Student: The target is a GntR family transcriptional regulator from Carnobacteriaceae, possibly just one domain: MFIEVETTSTIPIYTQLINQIKKAIVKRELTEGDYLPSVRILASDLSVNMHTVNKAYNLLTDEGILLKSNKGYTISPIENREATPELASEIQARLEEILVDAFVHECSEELITEWIAKISVKLRKGEE

The starting binder is a nanobody: EVQLVESGGGLVQAGGSLRLSCAASGRTDSIAWMGWFRQAPGKERTFVARIKLNNGYKYYADSVKGRFTISRDNAKNTVYLQMNSLKPEDTAIYYCAAMEYGLLRSSADYWGQGTQVTVSS

Structure prediction before any mutation:
């Protein structure tokens, strides 16, 4: 996939970048040891401020998704990305918020399970 | 330096098939992706397909999904584009591209000279 930004979205641009890079990793388009474009190259390609791209890369590095070196940013090894109990708890808390929204709108647990299956297939599509 | 040489273009009737080839030579150790872009008359060059050389991950433009298949032969440093169910809208110059990064919309580090594909009705 290509990284794109939506400047009219309520989602901050650096969050959009983070989410797309994570999606590329989940889809196996990016794998451990792959280099990302430099901050300058990506900012130029997207026509966004370098500070915005740098923020996204720094947050991903702090989360353990990227490794920074003098040659640039690479995708971290799988073992460095495994969730800690603290991160897993944070993910579960966000999932609870989504489920509360779904249940208050009368979406059944069965429907939500179907959504998970469809989304999971879509995220795994193109793996080879 | 990386050199890219395309072949396999030509004239074909709608509904027909063509197979494009692109051979890479030179310093290919920094190339993570190879793929295809196309440029129709009077239009911008647009992405068609790419393949990640180390694991075979494939990505297609929506307009060609299900009709085009990209593949690789790493022993020959060659990628192929099998184009089936061709439509007049597929008429374009097809460029082979080599890329260090797979995330950039319109960039490649190396380009071939292009090969013409013409689909007649």
């Amino acid at each position: 996939m290509f990284i794109e930004v939506e400047t009219t979205s309520t989602i901050p641009i650096y969050t959009q970048l983070i989410n797309q890079i994570k999606k590329a990793i989940v889809k196996r388009e990016l794998t451990e040891g792959d280099y990302l474009p430099s901050v300058r190259i990506l900012a130029s390609d997207l026509s966004v401020n370098m500070h915005t791209v740098n923020k996204a890369y720094n947050l991903l590095t702090d989360e353990g998704i990227l490794l920074k070196s003098n040659k640039g940013y690479t995708i971290s090894p799988i073992e460095n990305r495994e969730a800690t109990p603290e991160l897993a708890s944070e993910i579960q808390a966000r999932l609870e918020e989504i489920l509360v929204d779904a249940f208050v709108h009368e979406c059944s647990e069965e429907l939500i399970t179907e959504w998970i299956a469809k989304i999971s297939v879509k995220l795994r599509k193109g793996e080879e | 330096e990386v050199q890219l040489v395309e072949s396999g273009g030509g004239l074909v009737q709608a509904g027909g098939s063509l197979r494009l080839s692109c051979a890479a030579s030179g310093r290919t150790d920094s190339i993570a992706w190879m793929g295809w872009f196309r440029q129709a008359p009077g239009k911008e060059r647009t992405f068609v397909a790419r393949i990640k050389l180390n694991n075979g991950y494939k990505y297609y433009a929506d307009s060609v999904k299900g009709r085009f298949t990209i593949s690789r032969d790493n022993a020959k440093n060659t990628v192929y584009l099998q184009m089936n169910s061709l439509k007049p809208e597929d008429t374009a110059i097809y460029y082979c591209a080599a890329m260090e990064y797979g995330l950039l919309r319109s960039s490649a580090d190396y380009w071939g000279q292009g090969t013409q594909v013409t689909v007649s009705s």

How does it sit?

Tutor: Numbering each chain sequentially, the binder's Phe47, Arg50 and Tyr59 gather around the target's Phe2. In CDR2, Lys52 forms a salt bridge with target Asp34. In CDR3, Tyr101 lies against target Tyr35, Leu36 and Pro37, while Leu103 pairs backbones with target Ile3. All structures and binding effects here are computed and would need experimental confirmation.

Student: In CDR2, Asn54 grazes target Thr31 and Asp34, and Tyr59 rests on target Met1 and Phe2. Should I expect N54G+Y59W to change binding?

Tutor: Yes, for the worse, the prediction says. No reliable pose emerges. Glycine may loosen the loop, or tryptophan may crowd the target's N-terminus.

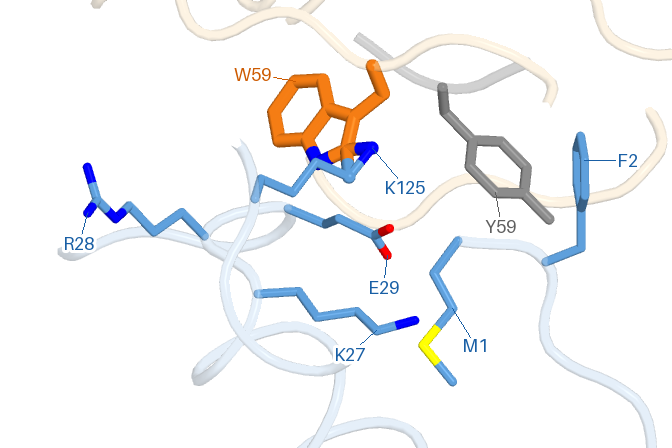
Y59W near target Met1, Phe2 and Glu29, with the old side chain gray, the new one orange and target residues blue. Here and below, any dashes link polar atoms that lie close in one sampled model; a bond that most other predictions lack is treated as absent in the text.

Student: Arg50 also hydrogen-bonds to the target's Met1 backbone, and CDR3's Ser107 skims target Asp45. Will R50Y+S107R engage the target more strongly?

Tutor: Yes, more strongly, as modelled, making it the current lead. Tyr50 keeps arginine's contacts and adds a hydrogen bond to target Glu29. Arg107 only brushes the target, while binder Leu104 gains target Ile41 and Leu42. A ring plausibly suits the Phe2 neighborhood, but either swap could be responsible.

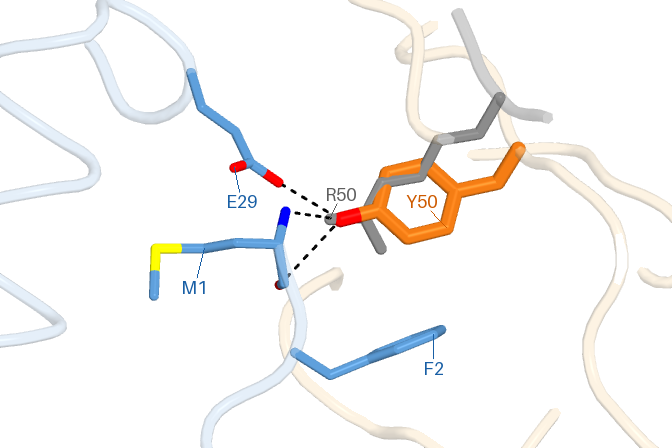
R50Y with target Met1, Phe2 and Glu29.

Student: Asn54 barely reaches target Asp34, and Arg105's backbone bonds to target Asp45. Assume N54H+R105Y were introduced. Is binding predicted to drop?

Tutor: Yes, steeply, and the binder has no convincing placement. Losing a positive charge near Asp45 may hurt, though the histidine could too.

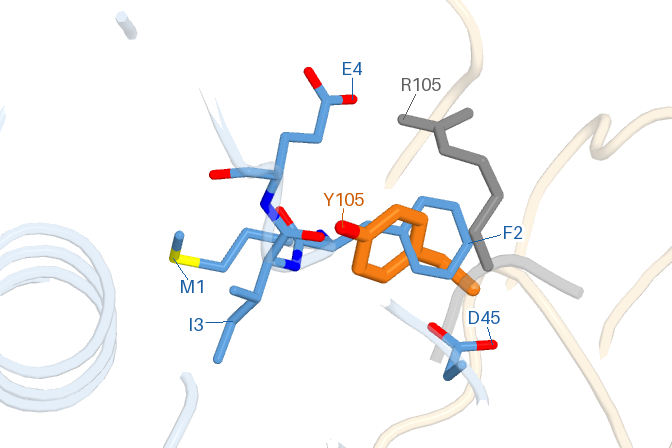
R105Y laid onto the earlier design's pose, near target Phe2, Glu4 and Asp45.

Student: L104F+R105P replaces that arginine and a leucine touching target Pro37, Ile41, Leu42 and Asp45. Should I expect binding to stay intact?

Tutor: No, it's predicted to weaken. Phe104 keeps only Asp45, and Pro105 touches target Phe2 instead of Asp45. Binder Tyr50 and Lys52 lose their bonds to target Glu29, suggesting that the reshaped loop shifts the whole binder.

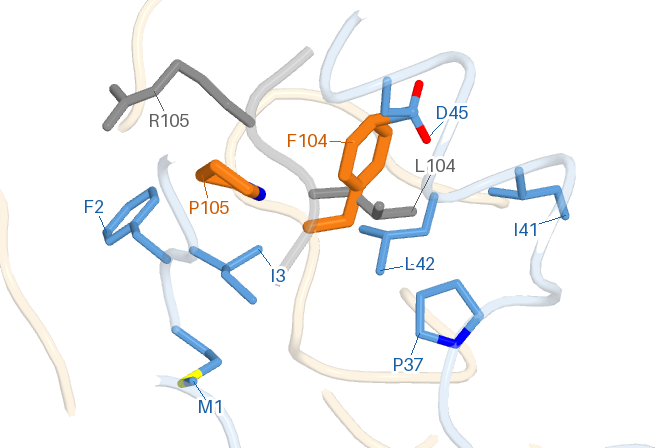
L104F+R105P with target Phe2, Pro37, Ile41, Leu42 and Asp45.

Student: Tyr101 covers target Tyr35, Leu36 and Pro37. Will Y101W grip more strongly?

Tutor: No, about as strongly, by the prediction, so tyrosine stays. Tryptophan adds target Ile41 and a hydrogen bond to the Leu36 backbone. This patch apparently accepts either ring, and extra contacts need not bring a gain.

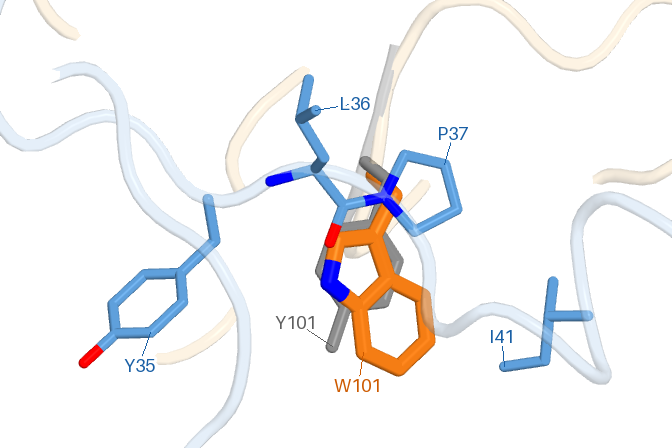
Y101W with target Tyr35, Leu36, Pro37 and Ile41.

Student: Lys58 has no lasting target contact, and Ser106 hydrogen-bonds to target Asp45. With K58H+S106R, is binding predicted to drop?

Tutor: No, it's predicted to rise, and this becomes the current lead. His58 stays uninvolved, while Arg106 forms salt bridges with target Glu4 and Asp45. Matching those acids is the likely benefit, though the swaps aren't separated.

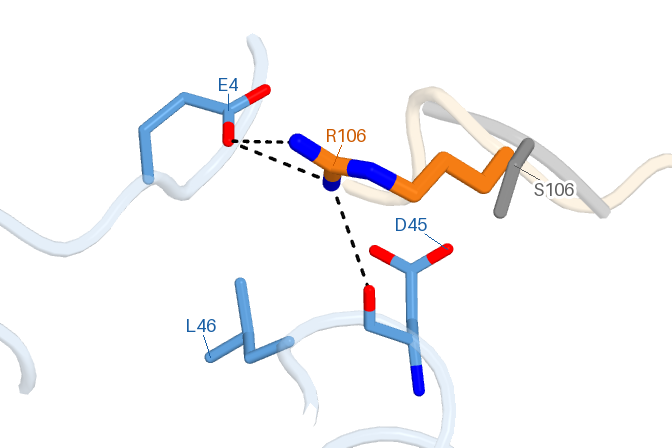
S106R with target Glu4, Asp45 and Leu46.

Student: Y57R+R106H changes that bridging arginine and a CDR2 tyrosine that lies against and bonds to target Glu29. Should I expect a change?

Tutor: Yes, much for the worse in the model, with no dependable pose. Histidine is shorter and mostly uncharged, so it probably can't span the acids, and position 57 loses its ring.

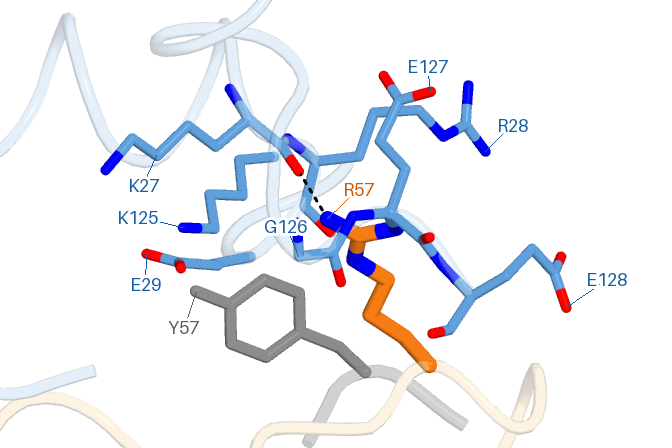
Y57R near target Lys27, Arg28, Glu29 and Gly126.

Student: Tyr50 contacts target Met1, Phe2 and Glu29, and Leu103 nestles against target Met1 and Ile3. Will Y50L+L103N bind more strongly?

Tutor: No, far less strongly, as computed, and the docking becomes uncertain. Leucine lacks tyrosine's hydroxyl, and asparagine is polar among greasy neighbors; either could explain it.

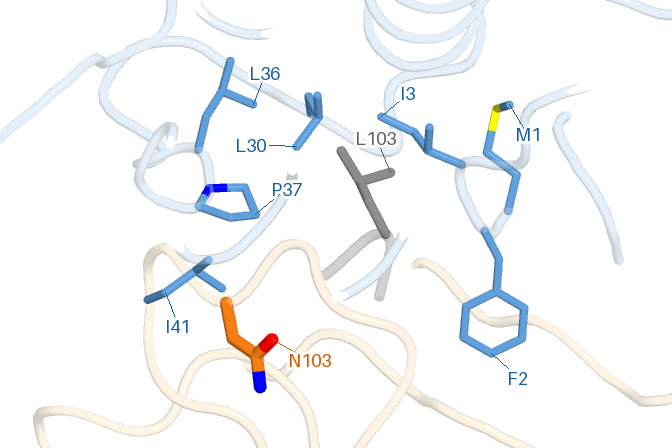
L103N laid onto the earlier design's pose, near target Met1, Ile3, Leu30 and Leu36.

Student: Met99 in CDR3 makes no consistent contact. Assume M99F were introduced. Is binding predicted to fall?

Tutor: No, it's predicted to improve, giving a new current lead. Phe99 and the binder's framework Phe37 both meet target Phe2, probably completing an aromatic cradle. Binder Gly102 gains a backbone bond with target Tyr35, although Tyr50 loses its bond to target Glu29.

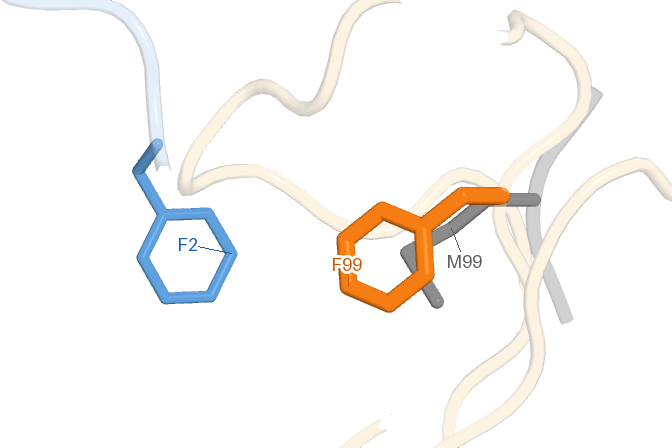
M99F with target Phe2.

Student: In this lead, Arg106 leans on target Phe2. Should I expect R106T to leave binding intact?

Tutor: No, expect a large predicted loss. Thr106 hydrogen-bonds to target Asp45, but binder Phe37 and Phe99 both lose Phe2. Arginine's long side chain may help hold that cradle together.

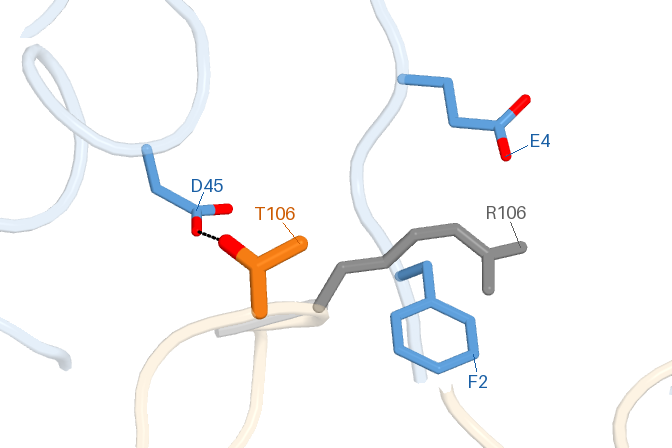
R106T with target Phe2, Glu4 and Asp45.

Student: CDR1's Trp33 touches target Glu29, while Arg105 now lies along target Pro37 and Ile41 and pairs with Asp45. Will W33D+R105H engage more strongly?

Tutor: No, modelled binding is far weaker, without a trustworthy pose. Aspartate may repel Glu29, and histidine probably forfeits the salt bridge.

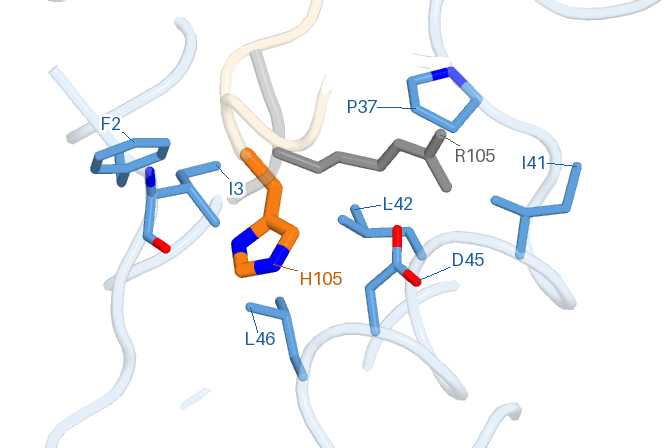
R105H near target Pro37, Ile41, Leu42 and Asp45.

Student: Asn55 in CDR2 just brushes target Arg28 and Thr31. Given N55Q, is binding predicted to drop?

Tutor: Yes, predicted to drop sharply. Gln55 touches and hydrogen-bonds to Thr31, yet binder Phe99 loses target Phe2. The longer side chain may nudge the binder aside, but the contacts don't really explain so large a loss.

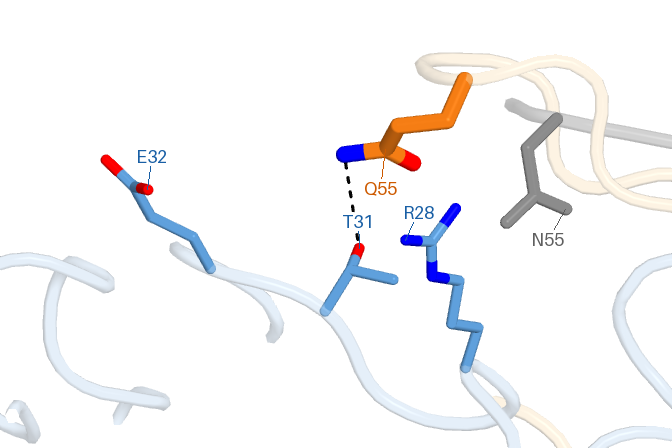
N55Q with target Arg28, Thr31 and Glu32.

Student: Gly102 pairs backbones with target Tyr35, and Leu103 sits among target Ile3, Ile21, Leu30, Leu36 and Pro37. Should I expect G102N+L103Y to alter binding?

Tutor: Yes, the prediction is far worse, and no pose is credible. The hydrophobic pocket may be too small for tyrosine, or the backbone pairing may need glycine.

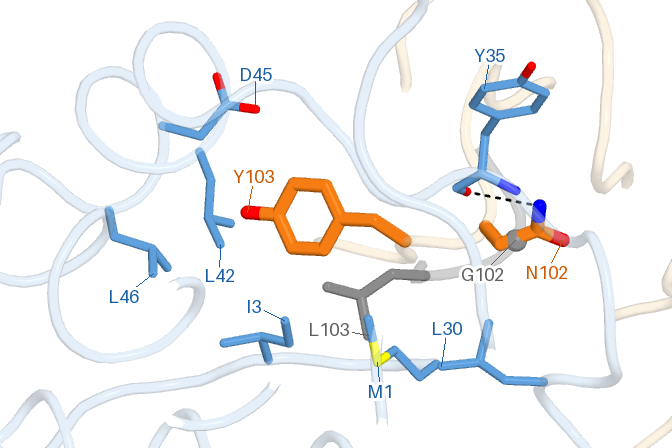
G102N+L103Y near target Ile3, Leu30 and Tyr35.

Student: Beside that pocket leucine, Leu104 now touches target Phe2 and pairs backbones with Ile3. Will L103W+L104I hold on more strongly?

Tutor: No, much less strongly, the model suggests, with no settled placement. Both residues remain hydrophobic, which points to shape: tryptophan's bulk, or isoleucine's branch beside the backbone.

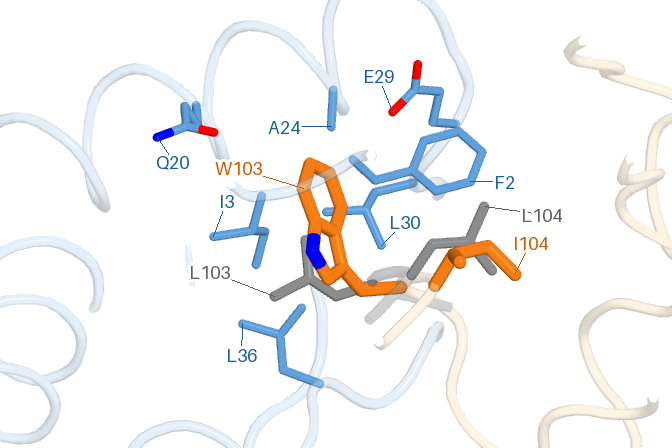
L103W+L104I near target Phe2, Ile3, Leu30 and Leu36.

Student: Assume G102W+R106S, replacing the glycine bonded to target Tyr35 and the arginine on target Phe2. Is binding predicted to drop?

Tutor: Yes, heavily, leaving the pose unresolved. Tryptophan may obstruct the close backbone approach, and serine may share threonine's shortcoming at 106.

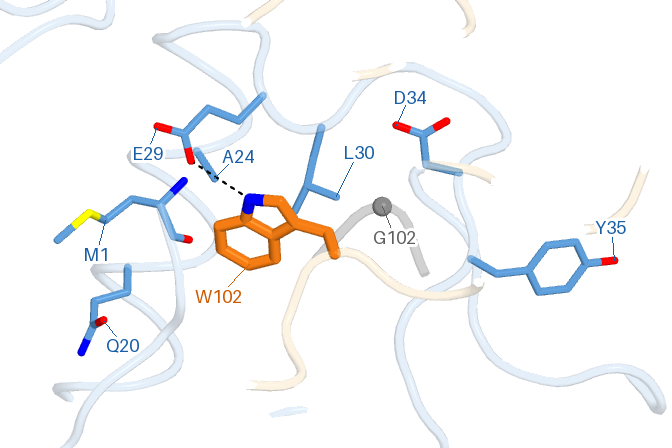
G102W near target Leu30, Asp34 and Tyr35.

Student: Trp33 rests against target Glu29. Should I expect W33Y to change binding?

Tutor: Yes, for the better, as predicted, and it becomes the current lead. Tyr33 keeps the contact and adds a hydrogen bond to Glu29, while binder Tyr50 regains its own. A smaller ring with a hydroxyl seems to suit this carboxylate.

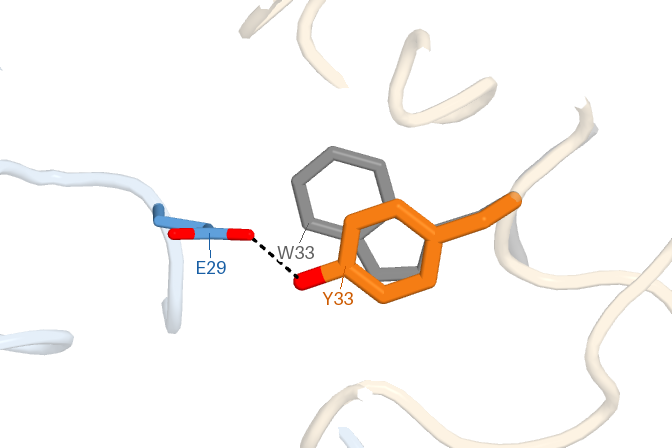
W33Y with target Glu29.

Student: Tyr57 now spans target Lys27, Glu29 and Gly126, and Arg106 contacts target Phe2 and Glu4. Will Y57A+R106F engage more strongly?

Tutor: No, predicted binding falls a long way. Ala57 keeps only Glu29, and Phe106 makes just a backbone bond to target Asp45. Binder Phe37 also loses Phe2. The lost ring and lost charge probably both matter, though neither is isolated.

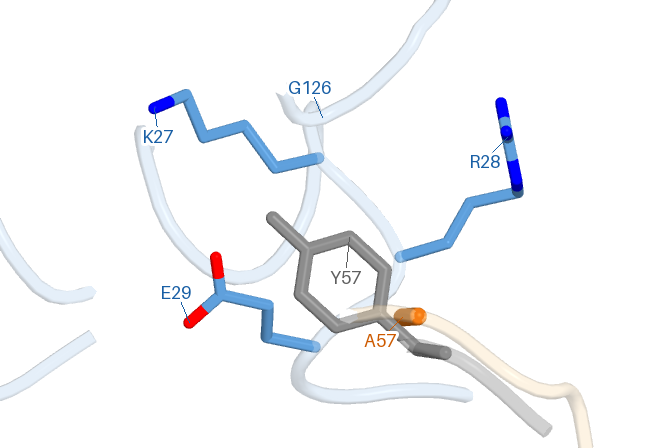
Y57A with target Lys27, Arg28, Glu29 and Gly126.

Student: Which design comes out best overall?

Tutor: The one carrying W33Y+R50Y+K58H+M99F+S106R+S107R, predicted to bind far better than the start, with a confidently modelled interface: EVQLVESGGGLVQAGGSLRLSCAASGRTDSIAYMGWFRQAPGKERTFVAYIKLNNGYHYYADSVKGRFTISRDNAKNTVYLQMNSLKPEDTAIYYCAAFEYGLLRRRADYWGQGTQVTVSS

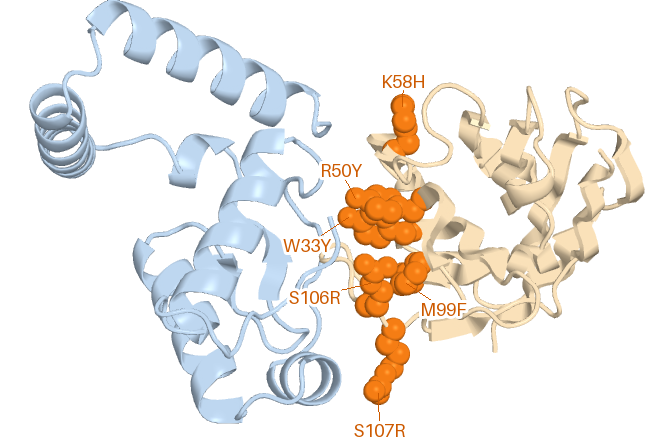
The final complex, target pale blue and binder pale orange, with side chains that differ from the start as orange spheres.

Student: What does this target want from a binder?

Tutor: The predictions favor aromatic rings around its Phe2, from binder positions 37, 47, 50 and 99. They favor tyrosines at 33, 50 and 57 around its Glu29, with Lys52 facing its Asp34. In CDR3, they favor tyrosine or tryptophan at 101, glycine at 102, leucine in the pocket at 103, and Leu104 pairing backbones with target Ile3. Arginines at 105 to 107 complement target Glu4 and Asp45.

They disfavor shortening Arg106 or lengthening Asn55. With less certainty, since those swaps came in pairs, they also argue against bulky or polar replacements at 102 to 104, an acid at 33, and giving up Asn54, Tyr57 or Arg105.